Designing a minibinder for a bacterial DUF5615 protein

The binding site on this bacterial DUF5615 domain-containing protein poses a problem of mixed chemistry. Across its helices, loops and strand, greasy side chains lie among polar and charged ones. Covering greasy surface is generally favorable, but polar groups stripped of water need new partners. Every structure and outcome here is computed, not measured.

Target sequence: MKIRFQADADLRRPIVTGLKRRESAIDFRTAQEAGLAGLDDLMVLGIAADEERLLVSHDVNTMPEHFARFIETRTSAGVILISQQLSYRDAIEGLLRVWITTEAEDWRNILSFLPR

Starting binder, 90 residues: QENERDKKFKNFKGVVKFLKFIVEDFESGESRKGPRLISLENNYYYAASQVEEIEEEIKENGEVSEEERELLEEAKEALERAKAILKELQ

Predicted starting complex, target first:
Amino acid sequence: MKIRFQADADLRRPIVTGLKRRESAIDFRTAQEAGLAGLDDLMVLGIAADEERLLVSHDVNTMPEHFARFIETRTSAGVILISQQLSYRDAIEGLLRVWITTEAEDWRNILSFLPR
Amino acid sequence: QENERDKKFKNFKGVVKFLKFIVEDFESGESRKGPRLISLENNYYYAASQVEEIEEEIKENGEVSEEERELLEEAKEALERAKAILKELQ
Repeated sequence: MKIRFQADADLRRPIVTGLKRRESAIDFRTAQEAGLAGLDDLMVLGIAADEERLLVSHDVNTMPEHFARFIETRTSAGVILISQQLSYRDAIEGLLRVWITTEAEDWRNILSFLPR
Repeated sequence: QENERDKKFKNFKGVVKFLKFIVEDFESGESRKGPRLISLENNYYYAASQVEEIEEEIKENGEVSEEERELLEEAKEALERAKAILKELQ
């Protein structure tokens, strides 16, 4: 099954819109659509998991710890962390490559950083 | 630049925790699927780059707390285990 993405509230909007422009078949739910503003990491993980969506976030500081706790009791569709220093172009290319070359089921309980 | 150092260590704590998780996942199973391998490889290189950065800052600034030293040692142990797995799969 193709990956379905969820944008965290802090994910820069050009990454979401740019990816969808590159491939219109990509299902990328915005933070606004999911009502994520102001929610903590565990709540955000729960909402993404309920929708079976891979969470894309800039929160490299605390997400790994919260993710490890979350998967002790619940199944996650995965997390991809992107540095704030990564260019929009590199972030979009990395997510596109992930979407093309992998399946949603392969990301179950996996957290990864985008390369570079 | 104590605030920047504290911020880097908090970030690094999360990185190390998941690196250990994915290493243990590989060691306990037969998982060699593409995304799990990609995750291990990317977390390895990212964590390794963070260790290098922290060690350079320690050389320049001298002092490291006991908690920071313990985390750095934990990271290096996890990195060696990850490296062994990645080398085996070549």

The starting binder meets the target with its first two helices. All changes are in the binder, and each design is compared with the incumbent, the best design so far.

1. Is N43T predicted to bind the target more weakly than the starting binder, or more strongly? Result: Probably neither; the predictions are roughly equal. Asn43, in helix 2, hydrogen-bonds to the backbone of target Leu111 and lies against target Phe113. Threonine is shorter and branched, but the design cannot be placed reliably, so whether it replaces these contacts is unknown. The change is dropped.

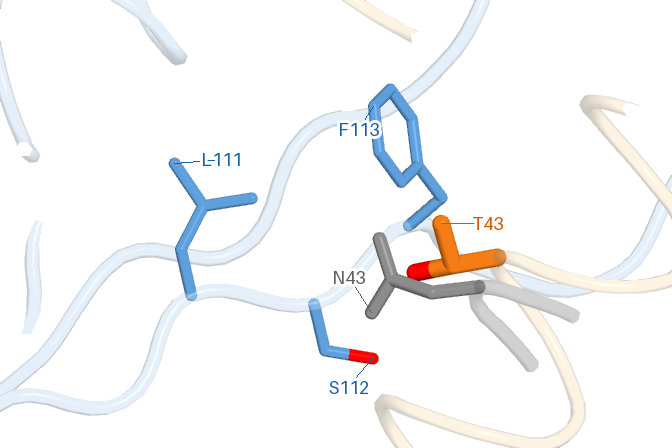
N43T near target Leu111, Ser112 and Phe113, with the old side chain gray, the new one orange and target residues blue. Only one of the repeated predictions is pictured each time, with dashes for its possible hydrogen bonds; the description keeps to bonds found in a majority of the models.

2. Is V15I expected to bind less or more avidly than the incumbent? Result: About equally avidly, by prediction. Val15, in helix 1, only grazes target Pro64. Isoleucine adds a carbon, but with no dependable pose there is no evidence that it fills useful space. Valine stays.

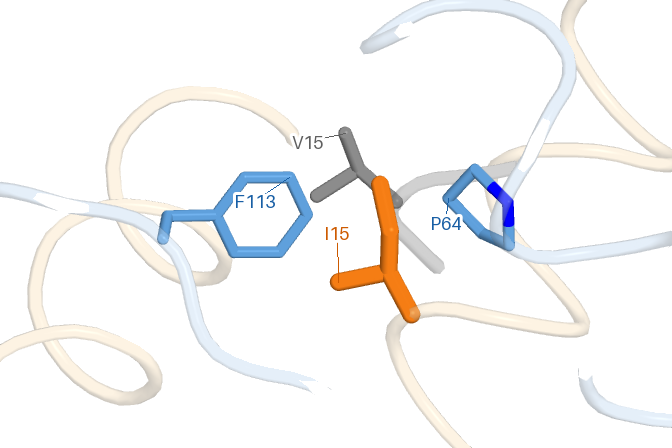
V15I with target Pro64 and Phe113.

3. Does K10T lose or gain predicted affinity? Result: Neither gain nor loss is predicted. Lys10, in helix 1, has no lasting contact with the target, so there may be little to lose. The threonine design's position is uncertain, and the starting binder remains the incumbent.

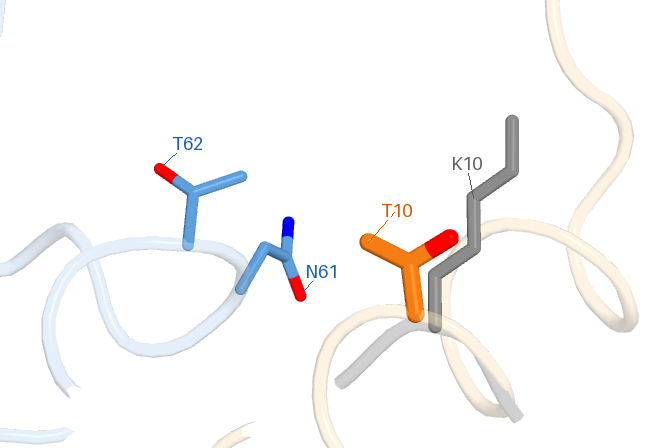
K10T overlaid on the earlier design's pose, near target Asn61 and Thr62.

4. Is I38K/N42G predicted to bind more weakly or more strongly? Result: Much more strongly, most likely. In helix 2, Ile38 only brushes target Thr102 and Ser112, whereas Lys38 lies against target Arg116. Asn42 hydrogen-bonds to the backbone of target Phe113; Gly42 gives that up and just skims Phe113 and Arg116. Binder Glu41 gains packing and a salt bridge with target Arg116, while binder Asn43 loses its packing on target Phe113. Removing a side chain may let the helix settle better, but neither change can be credited alone. This design becomes the incumbent.

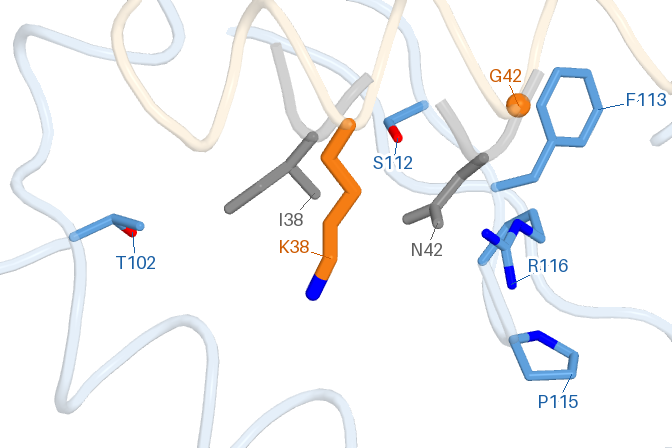
I38K/N42G with target Thr102, Ser112, Phe113, Pro115 and Arg116.

5. Is D25K expected to bind less or more avidly? Result: Far less avidly, according to the prediction. Asp25, in helix 1, makes no persistent target contact, and the lysine design finds no reliable placement. The contacts do not explain the loss, though reversing a charge could disturb the binder itself or its longer-range attraction to the target. Aspartate stays.

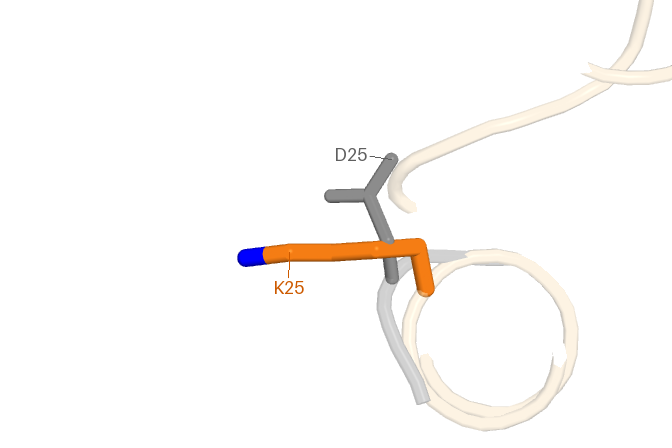
D25K, with no target residue close enough to be drawn.

6. Does Y46N lose or gain computed affinity? Result: A large loss is predicted. Tyr46, in helix 2, hydrogen-bonds to the backbone of target Val60 and rests on target Phe113. Asparagine has neither the reach nor the broad aromatic face, which plausibly explains why no convincing complex emerges. Tyrosine stays.

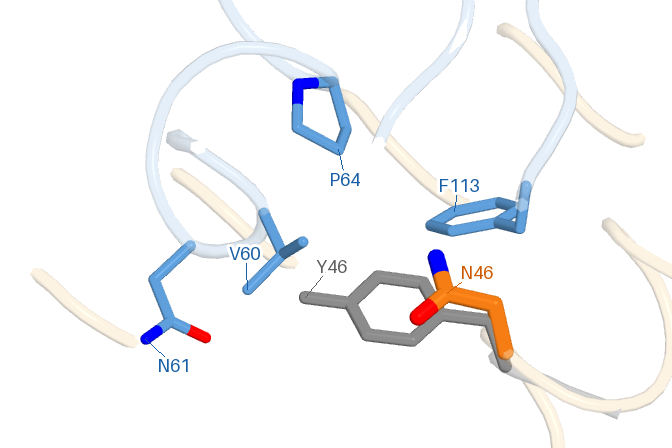
Y46N overlaid on the earlier design's pose, near target Val60, Asn61, Pro64 and Phe113.

7. Is E41D/N43A predicted to bind more weakly or more strongly? Result: Much more weakly, most likely. Glu41, in helix 2, packs against target Arg116 and forms a salt bridge with it; aspartate keeps the charge on a shorter arm. Alanine lacks the amide with which Asn43 bonds to the backbone of target Leu111. The pose becomes uncertain, and either change could be responsible. Both are dropped.

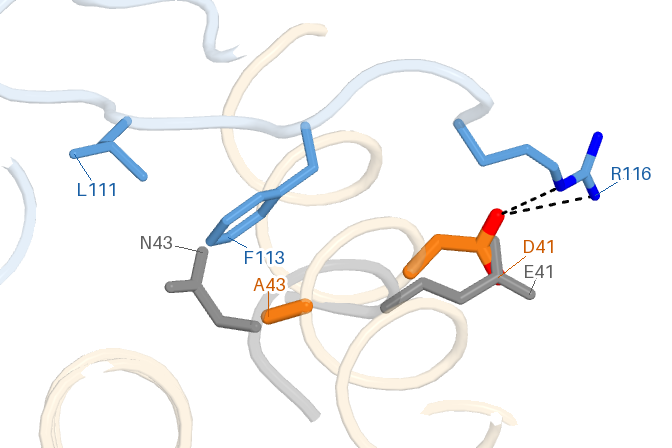
E41D/N43A with target Leu111, Phe113 and Arg116.

8. Is S39V expected to bind less or more avidly? Result: More avidly, by prediction. Ser39, in helix 2, hydrogen-bonds to the backbone of target Leu111. Valine instead nestles against target Trp107, Ile110 and Ser112, suggesting that covering this largely greasy patch is worth more than the bond.

Helix 1 adjusts too. Binder Asn11 trades its bond to the backbone of target Asn61 for bonds to those of Val60 and Thr62. Binder Phe18 exchanges target Ile110 for Ala68, and binder Lys17 loses a salt bridge with target Glu72. The new incumbent carries I38K/S39V/N42G.

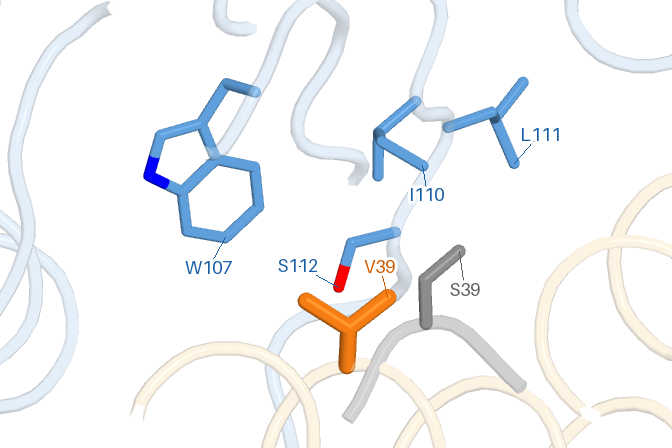
S39V with target Trp107, Ile110, Leu111 and Ser112.

9. Does N11M/K38L lose or gain modelled affinity? Result: It is expected to lose a great deal. Asn11, in helix 1, bonds to the backbone of target Val60 and Thr62 and packs against Asn61 and Pro64; methionine keeps only the Asn61 contact. Lys38 sits near the like charge of target Arg97, whereas leucine lies against target Arg97, Val98, Thr102 and Pro115.

Elsewhere, binder Val15 moves from target Pro64 to Phe113, binder Val39 leaves target Ser112, and binder Asn43 bonds to target Ser112 instead of the Leu111 backbone. Losing the Asn11 hydrogen bonds is a plausible cause, although this design alone cannot separate the changes. The incumbent stands.

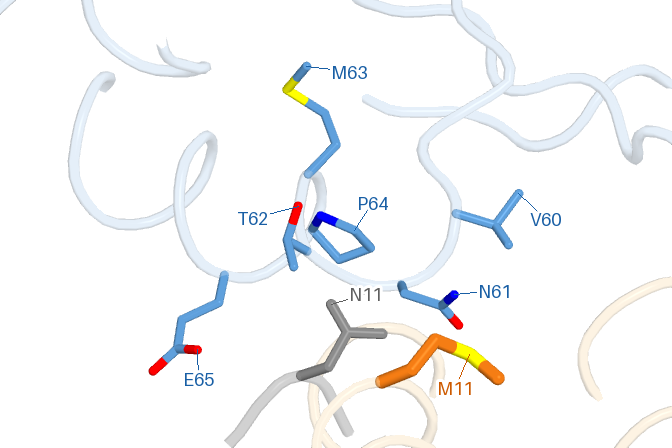
N11M beside the target stretch from Val60 to Glu65.

10. Is G42S predicted to bind more weakly or more strongly? Result: More weakly, most likely. Gly42 just skims target Phe113. Serine brushes the whole target stretch from Ser112 to Arg116 without gaining a firm hold, and binder Lys17 regains its salt bridge with target Glu72. Even a small side chain may crowd this spot, an idea consistent with the earlier gain when Asn42 was replaced as part of a pair. Glycine stays.

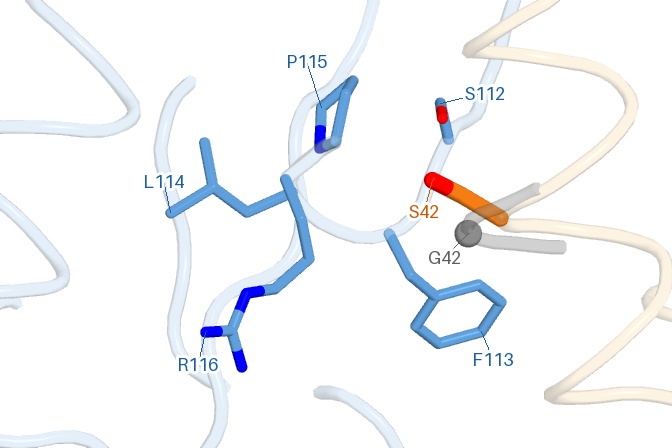
G42S beside the target stretch from Ser112 to Arg116.

11. Is R32A expected to bind less or more avidly? Result: Far less avidly, as modelled. Arg32, in the loop between helices 1 and 2, forms a salt bridge with target Asp106. Alanine makes no lasting contact, and a hydrogen bond gained between binder Tyr46 and the backbone of target Val60 does not compensate. The charge pair appears to secure the loop, and arginine stays.

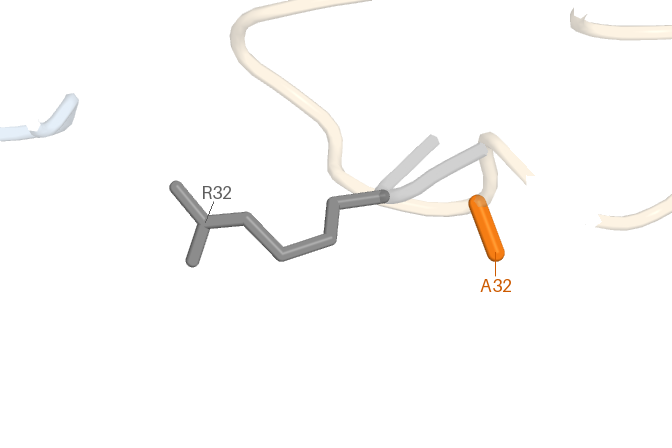
R32A, with the old binder overlaid on the new pose and no target residue close enough to be drawn.

12. Does N43G lose or gain computed affinity? Result: The predicted loss is large. Glycine removes the side chain that bonds to the backbone of target Leu111, and it also tends to loosen helices. Either effect could explain why the design has no trustworthy pose. It is set aside.

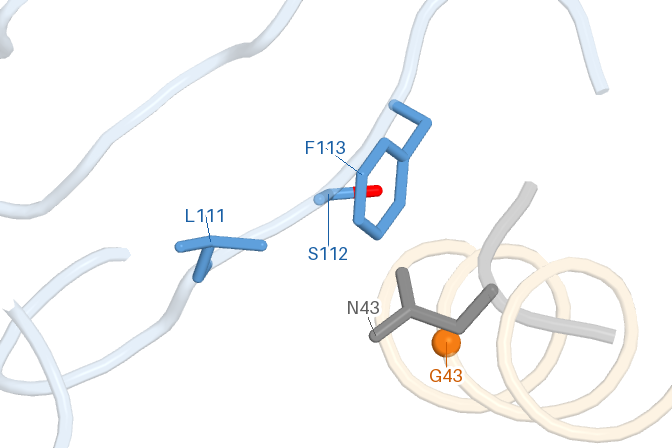
N43G with target Leu111, Ser112 and Phe113.

13. Is N43K predicted to bind more weakly or more strongly? Result: Much more weakly, most likely, and again the placement is uncertain. Lysine suits a helix and can donate hydrogen bonds, but it is long and charged. The compact, neutral amide of Asn43 seems a better match for the backbone of target Leu111. Threonine's earlier tie may simply mean that the starting binder had less to lose. Asparagine stays.

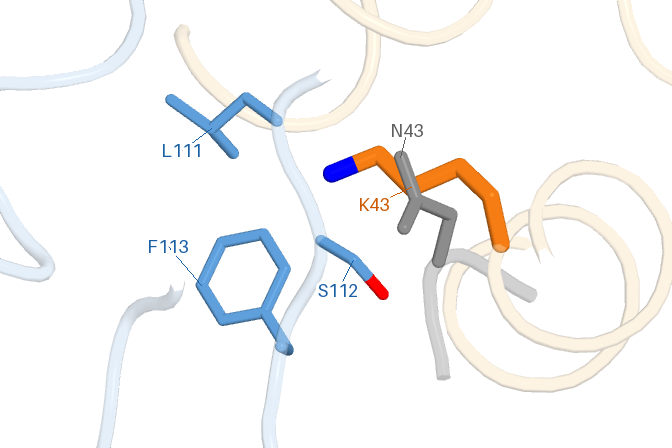
N43K with target Leu111, Ser112 and Phe113.

14. Is R32N expected to bind less or more avidly? Result: Far less avidly, by prediction. Asparagine is polar but too short and uncharged to reproduce the salt bridge from Arg32 to target Asp106, and the complex cannot be modelled with confidence. Together with alanine, it suggests that this position needs positive charge, reach or both. The incumbent stands.

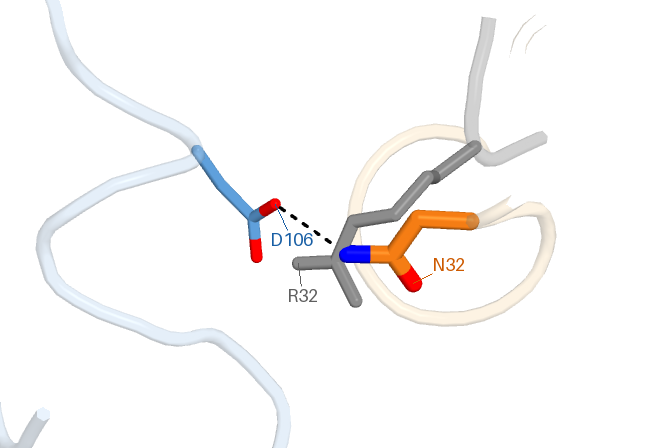
R32N with target Asp106.

15. Does K38L alone lose or gain modelled affinity? Result: It is predicted to gain. Lys38 holds a positive charge near target Arg97, while leucine packs against that arginine and target Val98. Relief of repulsion and added nonpolar contact probably both help. Since this is the same incumbent used for N11M/K38L, the earlier loss now points to N11M. The design becomes the incumbent, carrying I38L/S39V/N42G relative to the start.

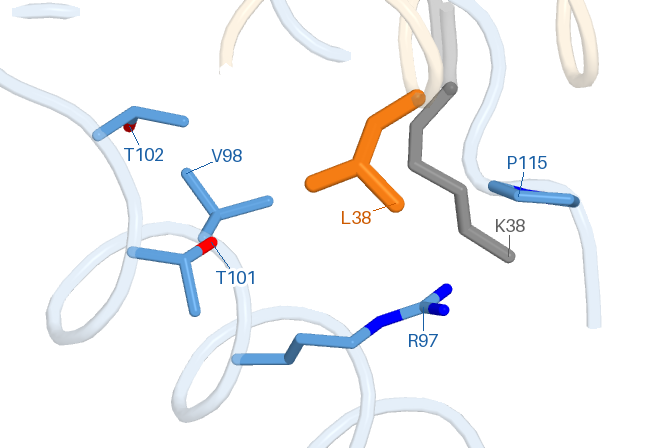
K38L with target Arg97, Val98, Thr101, Thr102 and Pro115.

16. Is D25K/E74Q predicted to bind more weakly or more strongly? Result: More weakly, most likely. Neither position 25 in helix 1 nor position 74 in helix 3 holds a steady target contact, before or after. Yet binder Arg32 loses its salt bridge with target Asp106, and binder Arg36 loses its bond to that residue's backbone and its packing on target Ile110. Binder Asn11 gains a bond to the backbone of target Asn61. The effect seems indirect; D25K is the likelier suspect given its earlier result, though E74Q is untested alone. Both are dropped.

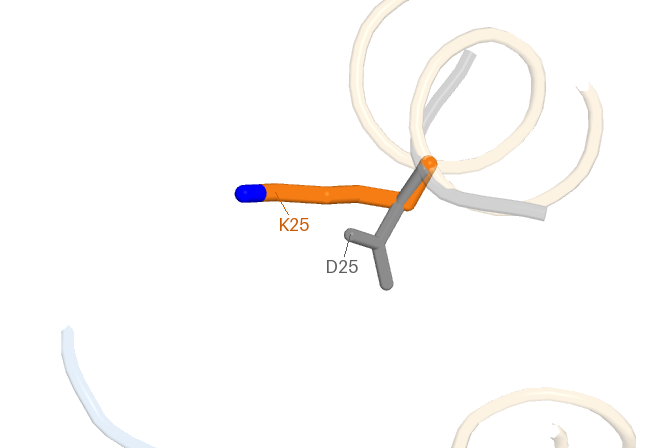
D25K, with no target residue near enough to appear.

17. Is Q1N/G14A expected to bind less or more avidly? Result: About equally avidly, as computed. Position 1, at the chain's tip, has no steady target contact either way. Gly14, in helix 1, grazes target Pro64 and Glu65, and alanine packs against both. Binder Asn11 gains bonds to the backbone of target Asn61 and Glu65 but loses that to Thr62, and binder Asn43 gains one to target Ser112. Binder Lys10 and Lys17 lose their packing on target Glu65 and Ala68, respectively. Gains and losses may cancel, and the incumbent stays.

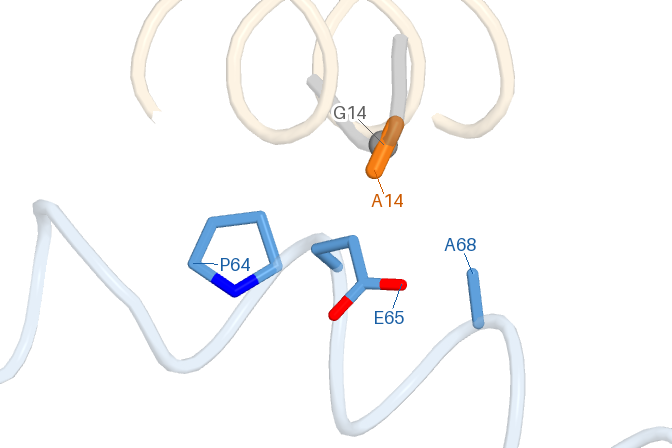
G14A with target Pro64, Glu65 and Ala68.

The best design overall is design 15, carrying I38L/S39V/N42G. It is predicted to bind far better than the starting binder, with a confidently modelled interface.

Final binder: QENERDKKFKNFKGVVKFLKFIVEDFESGESRKGPRLLVLEGNYYYAASQVEEIEEEIKENGEVSEEERELLEEAKEALERAKAILKELQ

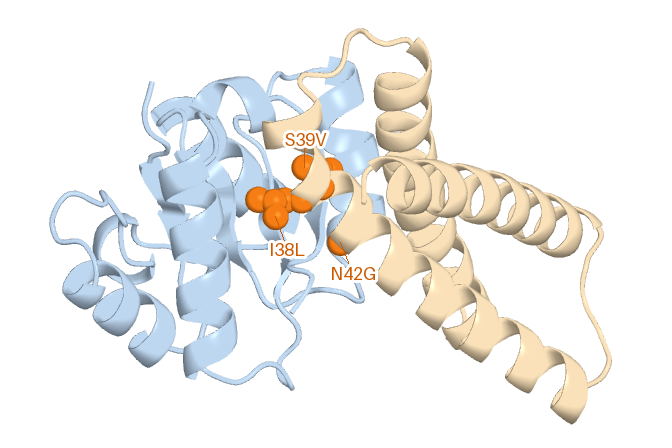
The whole final complex, with the target pale blue, the binder pale orange and side chains that differ from the start as orange spheres.

What does this target want from a binder? Along helix 2, the predictions favor nonpolar side chains at 38 and 39: leucine against target Arg97 and Val98, and valine against target Trp107, Ile110 and Ser112. They favor glycine at 42 and a large aromatic residue, Tyr46, against target Val60 and Phe113.

The favored polar anchors are binder Asn11 for the backbone of target Val60 and Thr62, binder Asn43 for the backbone of target Leu111, and binder Arg32 for target Asp106. Binder Phe18, Phe21 and Arg36 also carry the modelled interface, covering target Phe67, Ala68, Ile71, Ile110 and Leu111 between them, though they are never varied.

The predictions argue against positive charge beside target Arg97, a side chain even as small as serine at binder position 42, and replacing the polar anchors or Tyr46. They also disfavor lysine in place of binder Asp25, a reminder that a residue can matter without touching the target.